User: The target is an Lrp/AsnC family transcriptional regulator from the TACK group, possibly a single domain of it.

Target sequence: MLRLDEKDLRILEILQSDGRAAVKRIAREVGSPVSTVHSRIKRLERAGVIRGYRAVLDPRLLGLPVTAFILARVAYRVPGEEAEISQREVAARVARFREIQEVHIVAGEWDLLLKVRGASVEEVGRLVVDRLRAVKGIERTLTCVVFETVKESQEIPLGP

Starting minibinder: MLTEKDIEQLRQVERVFLAFRDMPPNDEVALFLQLGDKPYYIRFRNDGDRPEVEFFRRVEKRR

Predicted starting complex, target first:
């Protein structure tokens, strides 16, 4: 069982804010030897608490200014087939689309919640109308075009 | 009076309508339209063989 102490949390806070933080700087900030910080980081990586390091990119500067969220209803059964449709299988097939950044199975009147990025509303439209709706089991969709992103963060609140 | 920004927002509405015009029955697309300080909610829905447009002006909240 991996337990995280105060020092582990301080290391994680620094790294999620600045993934290029040098171990020497982290050691200074948390008041620990470099070797100790290095071994703690390796342990956090092996345990899967740190899943990796990635650049945080601005999609608008990369030609992907459109964000949309899509709600989808999954049919219980496809007409003419006896087998019930698996929401997990539909979600997995939808997750293969490169334009779709997130796929969530949700409770309520809708079954799936998707996050999509595209170069244009036309591209998002083609994705939904031609490709997403071709996925067996998707019965109905609502596409919500994002007007403004006020906050979008991958940071995890780690407490004091 | 419509600004250039307002006109661009209205053009975006048209582009969304055209992008989704062939959506299957009962599918919908929704977007916001901000004209000056006034927000609007627009929903296009395919009810049968042609899209329907619902246009709402959202009620402004007191500050």
């Amino acid at each position: 069982m991996l337990r995280l102490d105060e020092k582990d949390l301080r290391i994680l806070e620094i790294l999620q804010s600045d993934g290029r933080a040098a171990v020497k700087r982290i050691a200074r900030e948390v008041g620990s030897p470099v070797s100790t910080v290095h071994s703690r980081i390796k342990r956090l990586e092996r345990a899967g608490v740190i899943r990796g390091y990635r650049a945080v990119l601005d999609p608008r500067l990369l030609g992907l200014p459109v964000t949309a969220f899509i709600l989808a209803r999954v049919a219980y059964r496809v007409p003419g087939e006896e087998a019930e449709i698996s929401q997990r299988e539909v979600a997995a097939r939808v997750a293969r689309f490169r334009e779709i950044q997130e796929v969530h199975i949700v409770a309520g009147e809708w079954d799936l919640l998707l996050k999509v990025r595209g170069a244009s509303v036309e591209e998002v439209g083609r994705l939904v109308v031609d490709r997403l709706r071709a996925v067996k089991g998707i019965e109905r969709t609502l596409t919500c075009v994002v007007f403004e992103t006020v906050k979008e963060s991958q940071e995890i609140p780690l407490g004091p | 009076m419509l600004t250039e920004k307002d006109i661009e927002q209205l053009r975006q509405v048209e582009r969304v309508f055209l992008a989704f015009r062939d959506m299957p029955p009962n599918d919908e697309v929704a977007l916001f339209l901000q004209l000056g300080d006034k927000p609007y909610y627009i929903r296009f829905r395919n009810d049968g063989d042609r899209p329907e447009v619902e246009f709402f002006r959202r009620v402004e909240k007191r500050r």

How does the binder sit?

Model: The structures and binding outcomes here all come from computer prediction, not measurement. The binder has 63 residues, so higher numbers always belong to the target.

The binder's first strand pairs with a target strand, through backbone hydrogen bonds from Glu28 and Ala30 to Thr141, Thr143 and Val145. Alongside, binder Asp27 forms a salt bridge with target Arg133. The binder's first helix lays Arg15, Val16 and Phe20 against the target helix that includes Val121 and Val128. This design is the initial parent sequence, the one that mutations are made on and compared with.

User: What do Gln12→Tyr and Phe32→Ile do? Helix residue Gln12 grazes target Val121, and strand residue Phe32 rests on Phe147.

Model: The design ranks better and becomes the parent sequence. Tyr12 settles against Val121, while Ile32 keeps the Phe147 contact. An aromatic ring probably covers valine better than a polar amide does, though either mutation could be responsible.

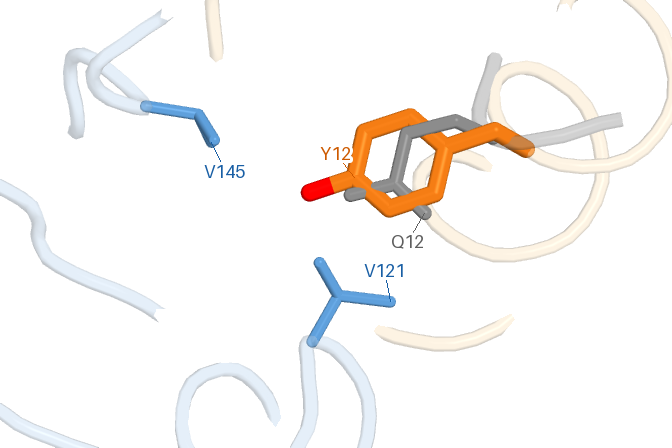
Gln12→Tyr near target Val121 and Val145, with the old side chain gray, the new one orange and target residues blue. The close-ups each come from a single predicted structure, whose polar contacts are dashed; the text goes by what most predictions agree on, which may be fewer bonds.

User: And Met23→Phe with Ile32→Met? Met23, in a loop, brushes target Val129, and Ile32 lies against Phe147.

Model: The predicted effect is strongly negative, and the binder has no reliable placement. A rigid ring may crowd the loop, or flexible methionine may fit Phe147 poorly; the pair cannot be separated.

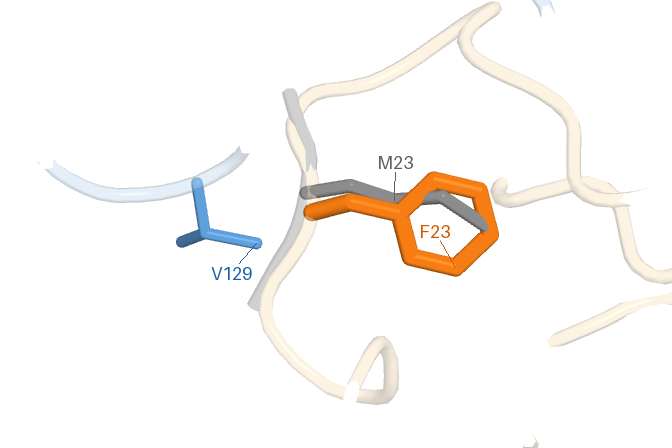
Met23→Phe beside target Val129.

User: What about Asp27→Glu? Asp27 bridges to target Arg133, touches Arg140, and hydrogen-bonds with Thr141, including its backbone.

Model: It ranks worse. Glu27 keeps the salt bridge and reaches Val128, but loses Thr141 and Arg140. Nearby, binder Pro25 and Asn26 gain backbone hydrogen bonds to Arg133, Asn26 swaps its Arg140 hydrogen bond for simple contact, and Val29 leaves Thr143. The extra methylene probably pushes the carboxylate past Thr141, so charge alone seems insufficient.

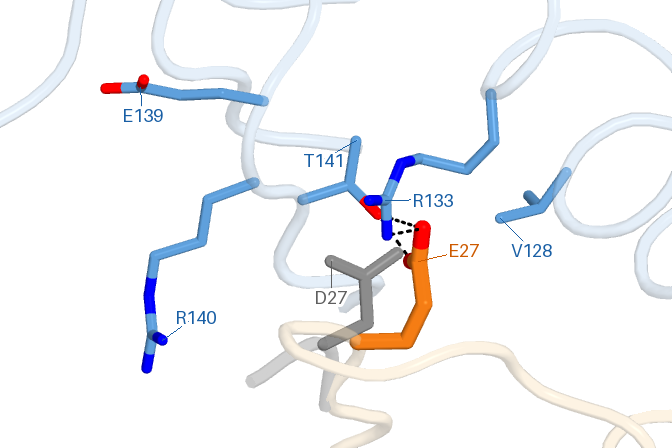
Asp27→Glu among target Val128, Arg133, Glu139, Arg140 and Thr141.

User: Take Asp22→Glu with Glu28→Val. Loop residue Asp22 skims target Val129; Glu28 adds a salt bridge with Arg140 to its strand pairing.

Model: Together they are predicted to be harmful. Glu22 stays marginal. Val28 keeps the pairing and meets Leu142, but the salt bridge goes, as does binder Asn26's hydrogen bond to Arg140. Which change matters is unclear.

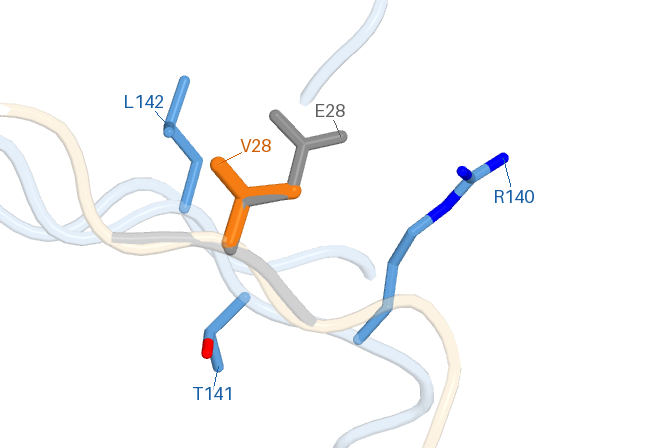
Glu28→Val near target Arg140, Thr141 and Leu142.

User: How about Phe20→Leu and Glu28→Asp? Phe20 nestles among target Val124, Gly125, Val128 and Thr143, while Glu28 pairs with the strand and reaches Arg140.

Model: This design ranks far worse, with no dependable bound arrangement. Gly125 has no side chain, leaving room that a flat ring plausibly fills better than leucine. Aspartate also tends to suit strands poorly, so both may contribute.

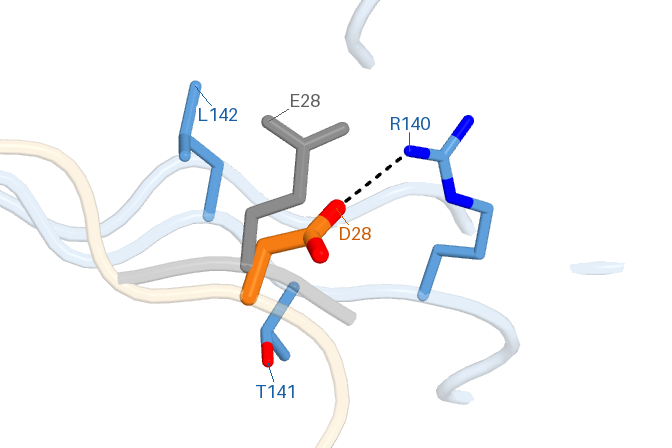
Glu28→Asp near target Arg140, Thr141 and Leu142.

User: What happens with Arg15→Lys, Asp22→His and Asp27→Pro? Arg15 leans on target Val121 and bridges to Glu122, Asp22 grazes Val129, and Asp27 holds Arg133 and Thr141.

Model: The combination is predicted to be very harmful, leaving the binder's position uncertain. Proline is a likely suspect, since it has neither a carboxylate nor a backbone NH, but the other mutations may share the blame.

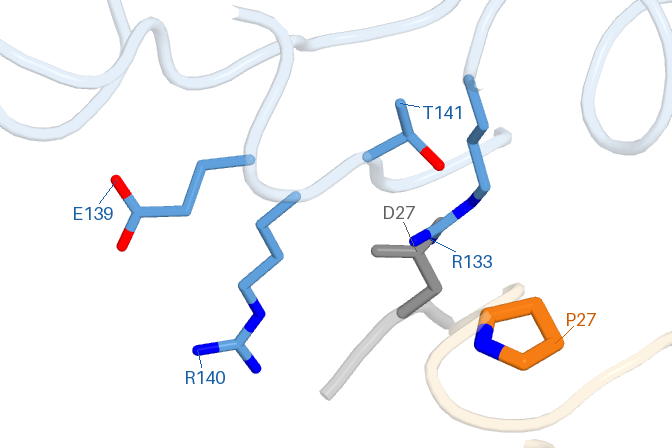
Asp27→Pro among target Arg133, Glu139, Arg140 and Thr141.

User: And Phe20→Tyr, Glu28→Asn and Gln34→Ser? Phe20 sits over target Gly125, Glu28 pairs with the strand and bridges to Arg140, and Gln34 lies on Phe147.

Model: The predicted effect is severely negative, and no trustworthy complex emerges. Tyrosine might bury a hydroxyl in a largely nonpolar patch, and serine may be too short for Phe147. None of the mutations is isolated.

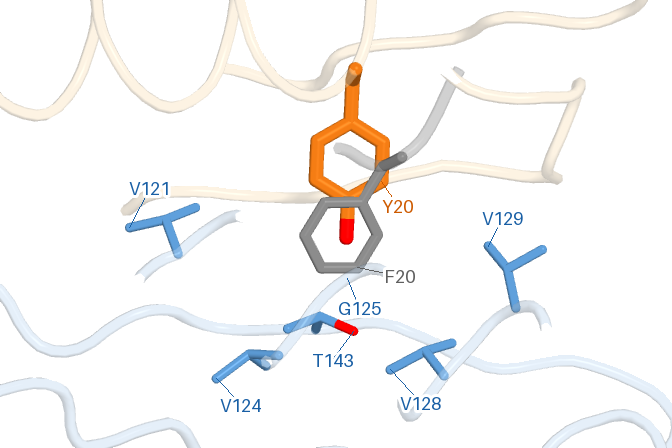
Phe20→Tyr among target Val121, Val124, Gly125, Val128, Val129 and Thr143.

User: What of Asp47→Asn, at a loop position with no stable target contact?

Model: It is predicted to be helpful, and Asn47 joins the parent sequence. It makes no stable contact either, so the interface does not explain the gain. Removing the charge may act through the binder's own loop.

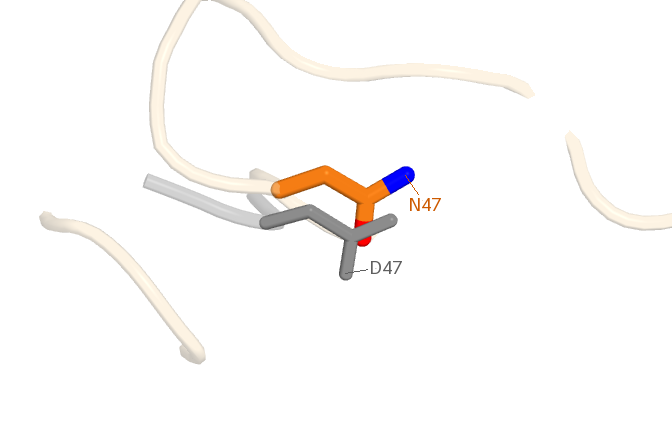
Asp47→Asn, with no target residue close enough to draw.

User: Consider Tyr12→Asp with Leu31→Met. Tyr12 now covers target Val121 and Val145, and strand residue Leu31 only just reaches Val145.

Model: The pair ranks worse. Asp12 loses steady contact with the target, while Met31 stays peripheral. The likelier cause is position 12, where a short, charged side chain cannot shield the valines as a ring does.

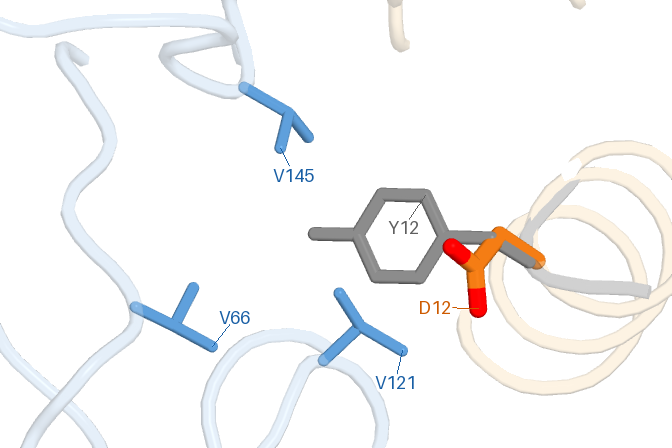
Tyr12→Asp near target Val66, Val121 and Val145.

User: What about Arg15→Ser and Phe20→Asp? Arg15 engages target Val121 and Glu122, and Phe20 fills the patch around Gly125.

Model: They are predicted to be highly harmful, and the binder cannot be placed with confidence. Serine cannot form the salt bridge, and aspartate brings charge to a greasy surface, so the helix probably loses both footholds.

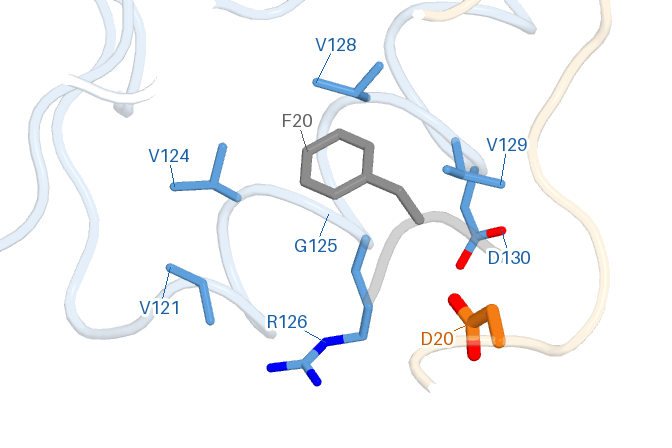
Phe20→Asp laid onto the earlier design's pose, near target Val121, Val124, Gly125, Val128 and Val129.

User: And Glu28→Ser with Asn46→Ser? Glu28 has its strand pairing and Arg140 salt bridge; Asn46, on the second strand, has no steady target contact.

Model: The predicted effect is positive, and both enter the parent sequence. Ser28 keeps the backbone bonds to Thr141 and Thr143 without the salt bridge, and Ser46 stays off the interface. Binder Arg45 now lies near target Arg140, a normally unfavorable meeting of like charges. These contacts do not account for the improvement.

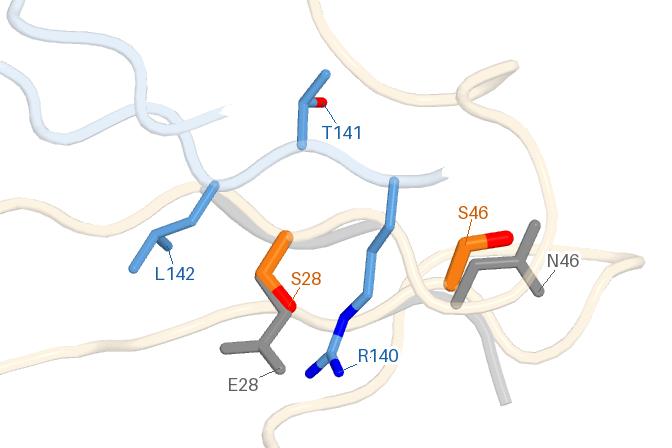
Glu28→Ser and Asn46→Ser, with target Arg140, Thr141 and Leu142.

User: What does Ser28→Glu do alone? Ser28 holds target Thr141 and Thr143 through its backbone.

Model: It ranks worse, although the Arg140 salt bridge returns and the pairing persists. This isolates a preference for serine over glutamate here. Perhaps the bridge does not repay the cost of immobilizing and partly dehydrating a long, charged side chain.

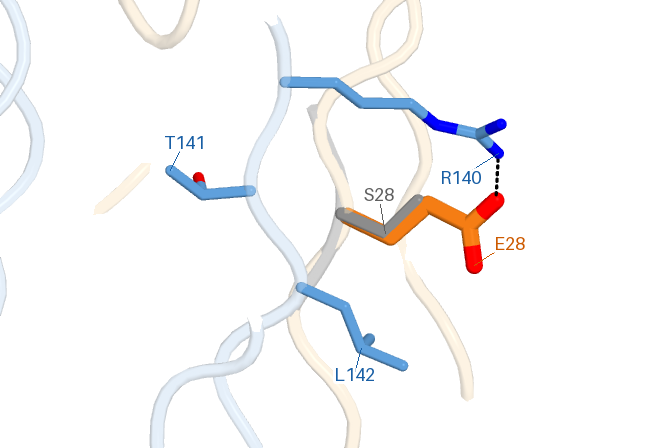
Ser28→Glu near target Arg140, Thr141 and Leu142.

User: Suppose Ser28→Glu comes with Glu14→Leu and Pro24→Ala. Ser28 pairs with the target strand, helix residue Glu14 has no lasting contact, and loop residue Pro24 rests on Arg133.

Model: The predicted effect is negative. Leu14 stays clear, Ala24 still meets Arg133, and Glu28 bridges to Arg140, while binder Asp27 and Arg45 are no longer close to Arg140. Glu28 alone already ranks worse, so the other mutations are hard to judge.

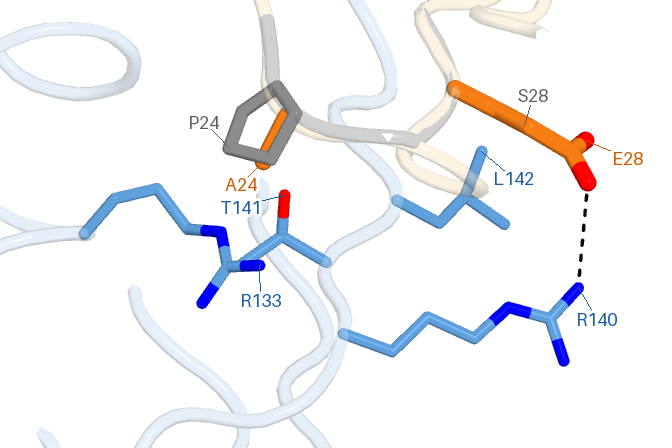
Ser28→Glu and Pro24→Ala, with target Arg133, Arg140, Thr141 and Leu142.

User: How do Asp27→Lys, Arg43→Ile and Arg45→Tyr fare? Asp27 holds target Arg133 and Thr141; on the second strand, Arg43 brushes Leu142 and Arg45 neighbors Arg140.

Model: The design ranks much worse and has no convincing placement. Lys27 would put positive charge beside Arg133 and Arg140 and remove the carboxylate that suits Thr141. That is the likeliest cause, though the second-strand mutations may contribute.

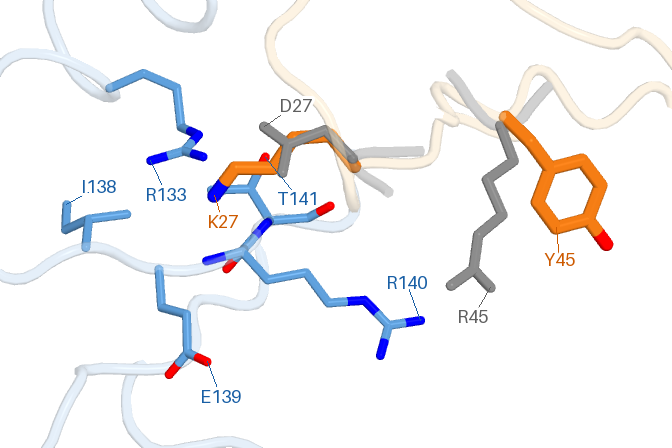
Asp27→Lys and Arg45→Tyr laid onto the earlier design's pose, with target Arg133, Ile138, Glu139, Arg140 and Thr141.

User: What about Glu54→Arg, on the third strand, with no steady target contact?

Model: It is predicted to be harmful. Arg54 also stays off the target, and binder Arg45 is no longer near Arg140, which hardly explains a loss. The charge reversal might disturb the binder's own sheet.

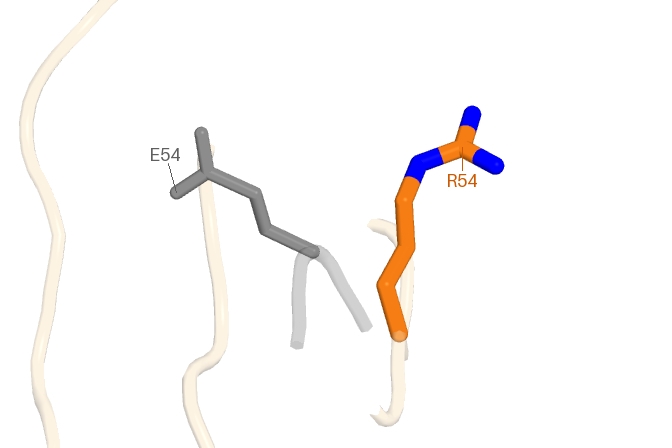
Glu54→Arg, with no target residue within drawing range.

User: And Arg11→Glu with Leu31→Phe? Helix residue Arg11 has no stable contact, and Leu31 skims target Val145.

Model: They are predicted to be harmless but bring no clear gain, so the parent sequence stands. Phe31 sits more fully against Val145, and Glu11 stays away. Either the added contact is worth little or the charge reversal offsets it.

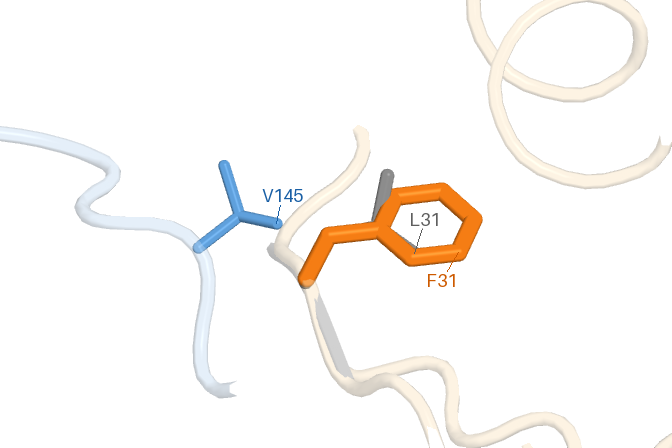
Leu31→Phe beside target Val145.

User: What if Leu31→Phe accompanies Leu33→Ile and Gln34→Leu? Along that strand, Leu31 grazes target Val145, Leu33 has no steady contact, and Gln34 lies on Phe147.

Model: This ranks better, and all three pass into the parent sequence. Phe31 presses on Val145, Leu34 meets Phe147, and Ile33 stays off the target. Leucine plausibly suits the aromatic ring better than glutamine, and branched isoleucine may steady the strand, but the credit belongs to the set.

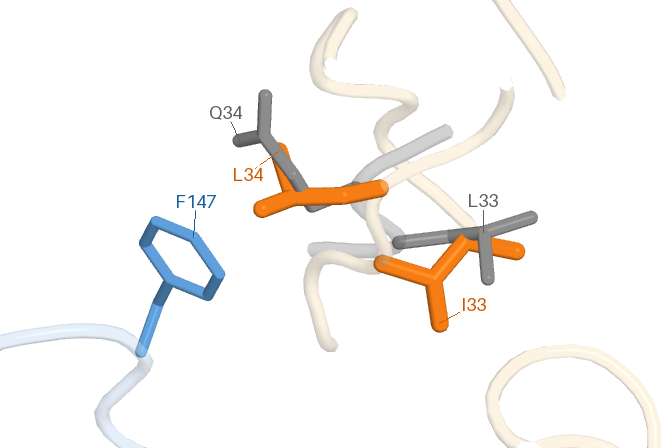
Gln34→Leu and Leu33→Ile, with target Phe147.

User: What does Arg15→Pro do? Arg15 lies across target Val121 and forms a salt bridge with Glu122.

Model: The predicted effect is strongly negative. Pro15 only grazes those residues and the bridge is gone, although binder Ala19 gains contact with Val121. Proline probably also distorts the helix, so the loss need not reflect charge alone.

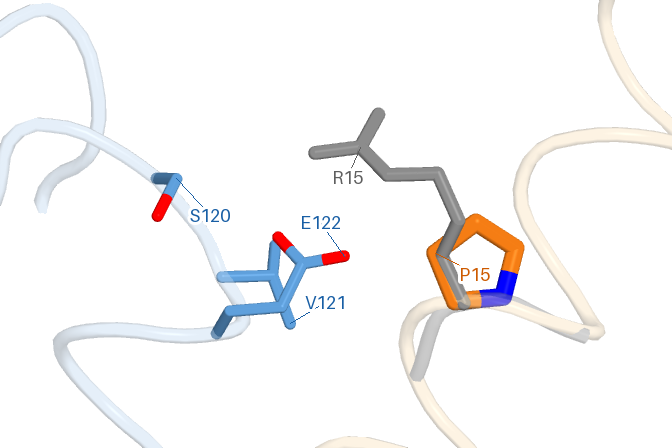
Arg15→Pro near target Ser120, Val121 and Glu122.

User: Which design is best overall?

Model: The one carrying Tyr12, Ser28, Phe31, Ile32, Ile33, Leu34, Ser46 and Asn47. It ranks far better than the start, and its interface is predicted with confidence.

Final sequence: MLTEKDIEQLRYVERVFLAFRDMPPNDSVAFIILLGDKPYYIRFRSNGDRPEVEFFRRVEKRR

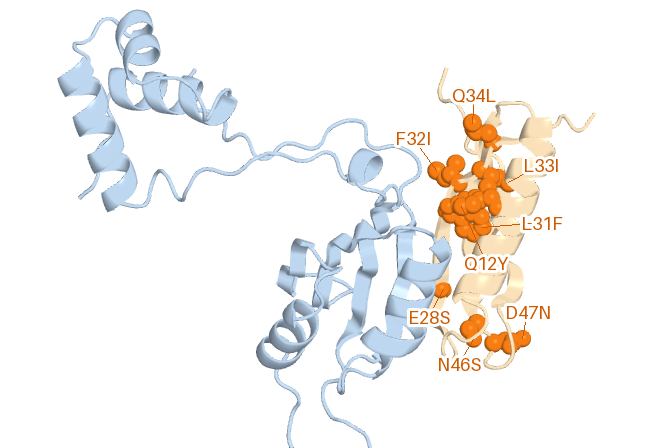
The whole final complex, with the target pale blue, the binder pale orange and side chains that differ from the start as orange spheres.

User: So what does this target want from a binder?

Model: The predictions favor a strand that pairs with target Thr141, Thr143 and Val145 through the backbone of binder positions 28 and 30. At 28, serine does better than glutamate despite giving up a salt bridge. At 27, they favor aspartate, whose short, acidic side chain reaches both Arg133 and Thr141. Further along, the best design covers Val145 with Phe31 and Phe147 with Ile32 and Leu34, though these nonpolar choices are only assessed in combination.

On the binder's helix, they favor Tyr12 and Val16 against target Val121, Arg15 reaching Glu122, and Phe20 over Gly125 and its neighboring valines. Every design replacing Phe20 ranks far worse, although each carries other mutations.

The predictions argue against proline at 15, replacing Asp27, and, less directly, charge at 12 or 20. Positions away from the target matter too: Asn47 is favored and Arg54 disfavored, for reasons the contacts do not reveal.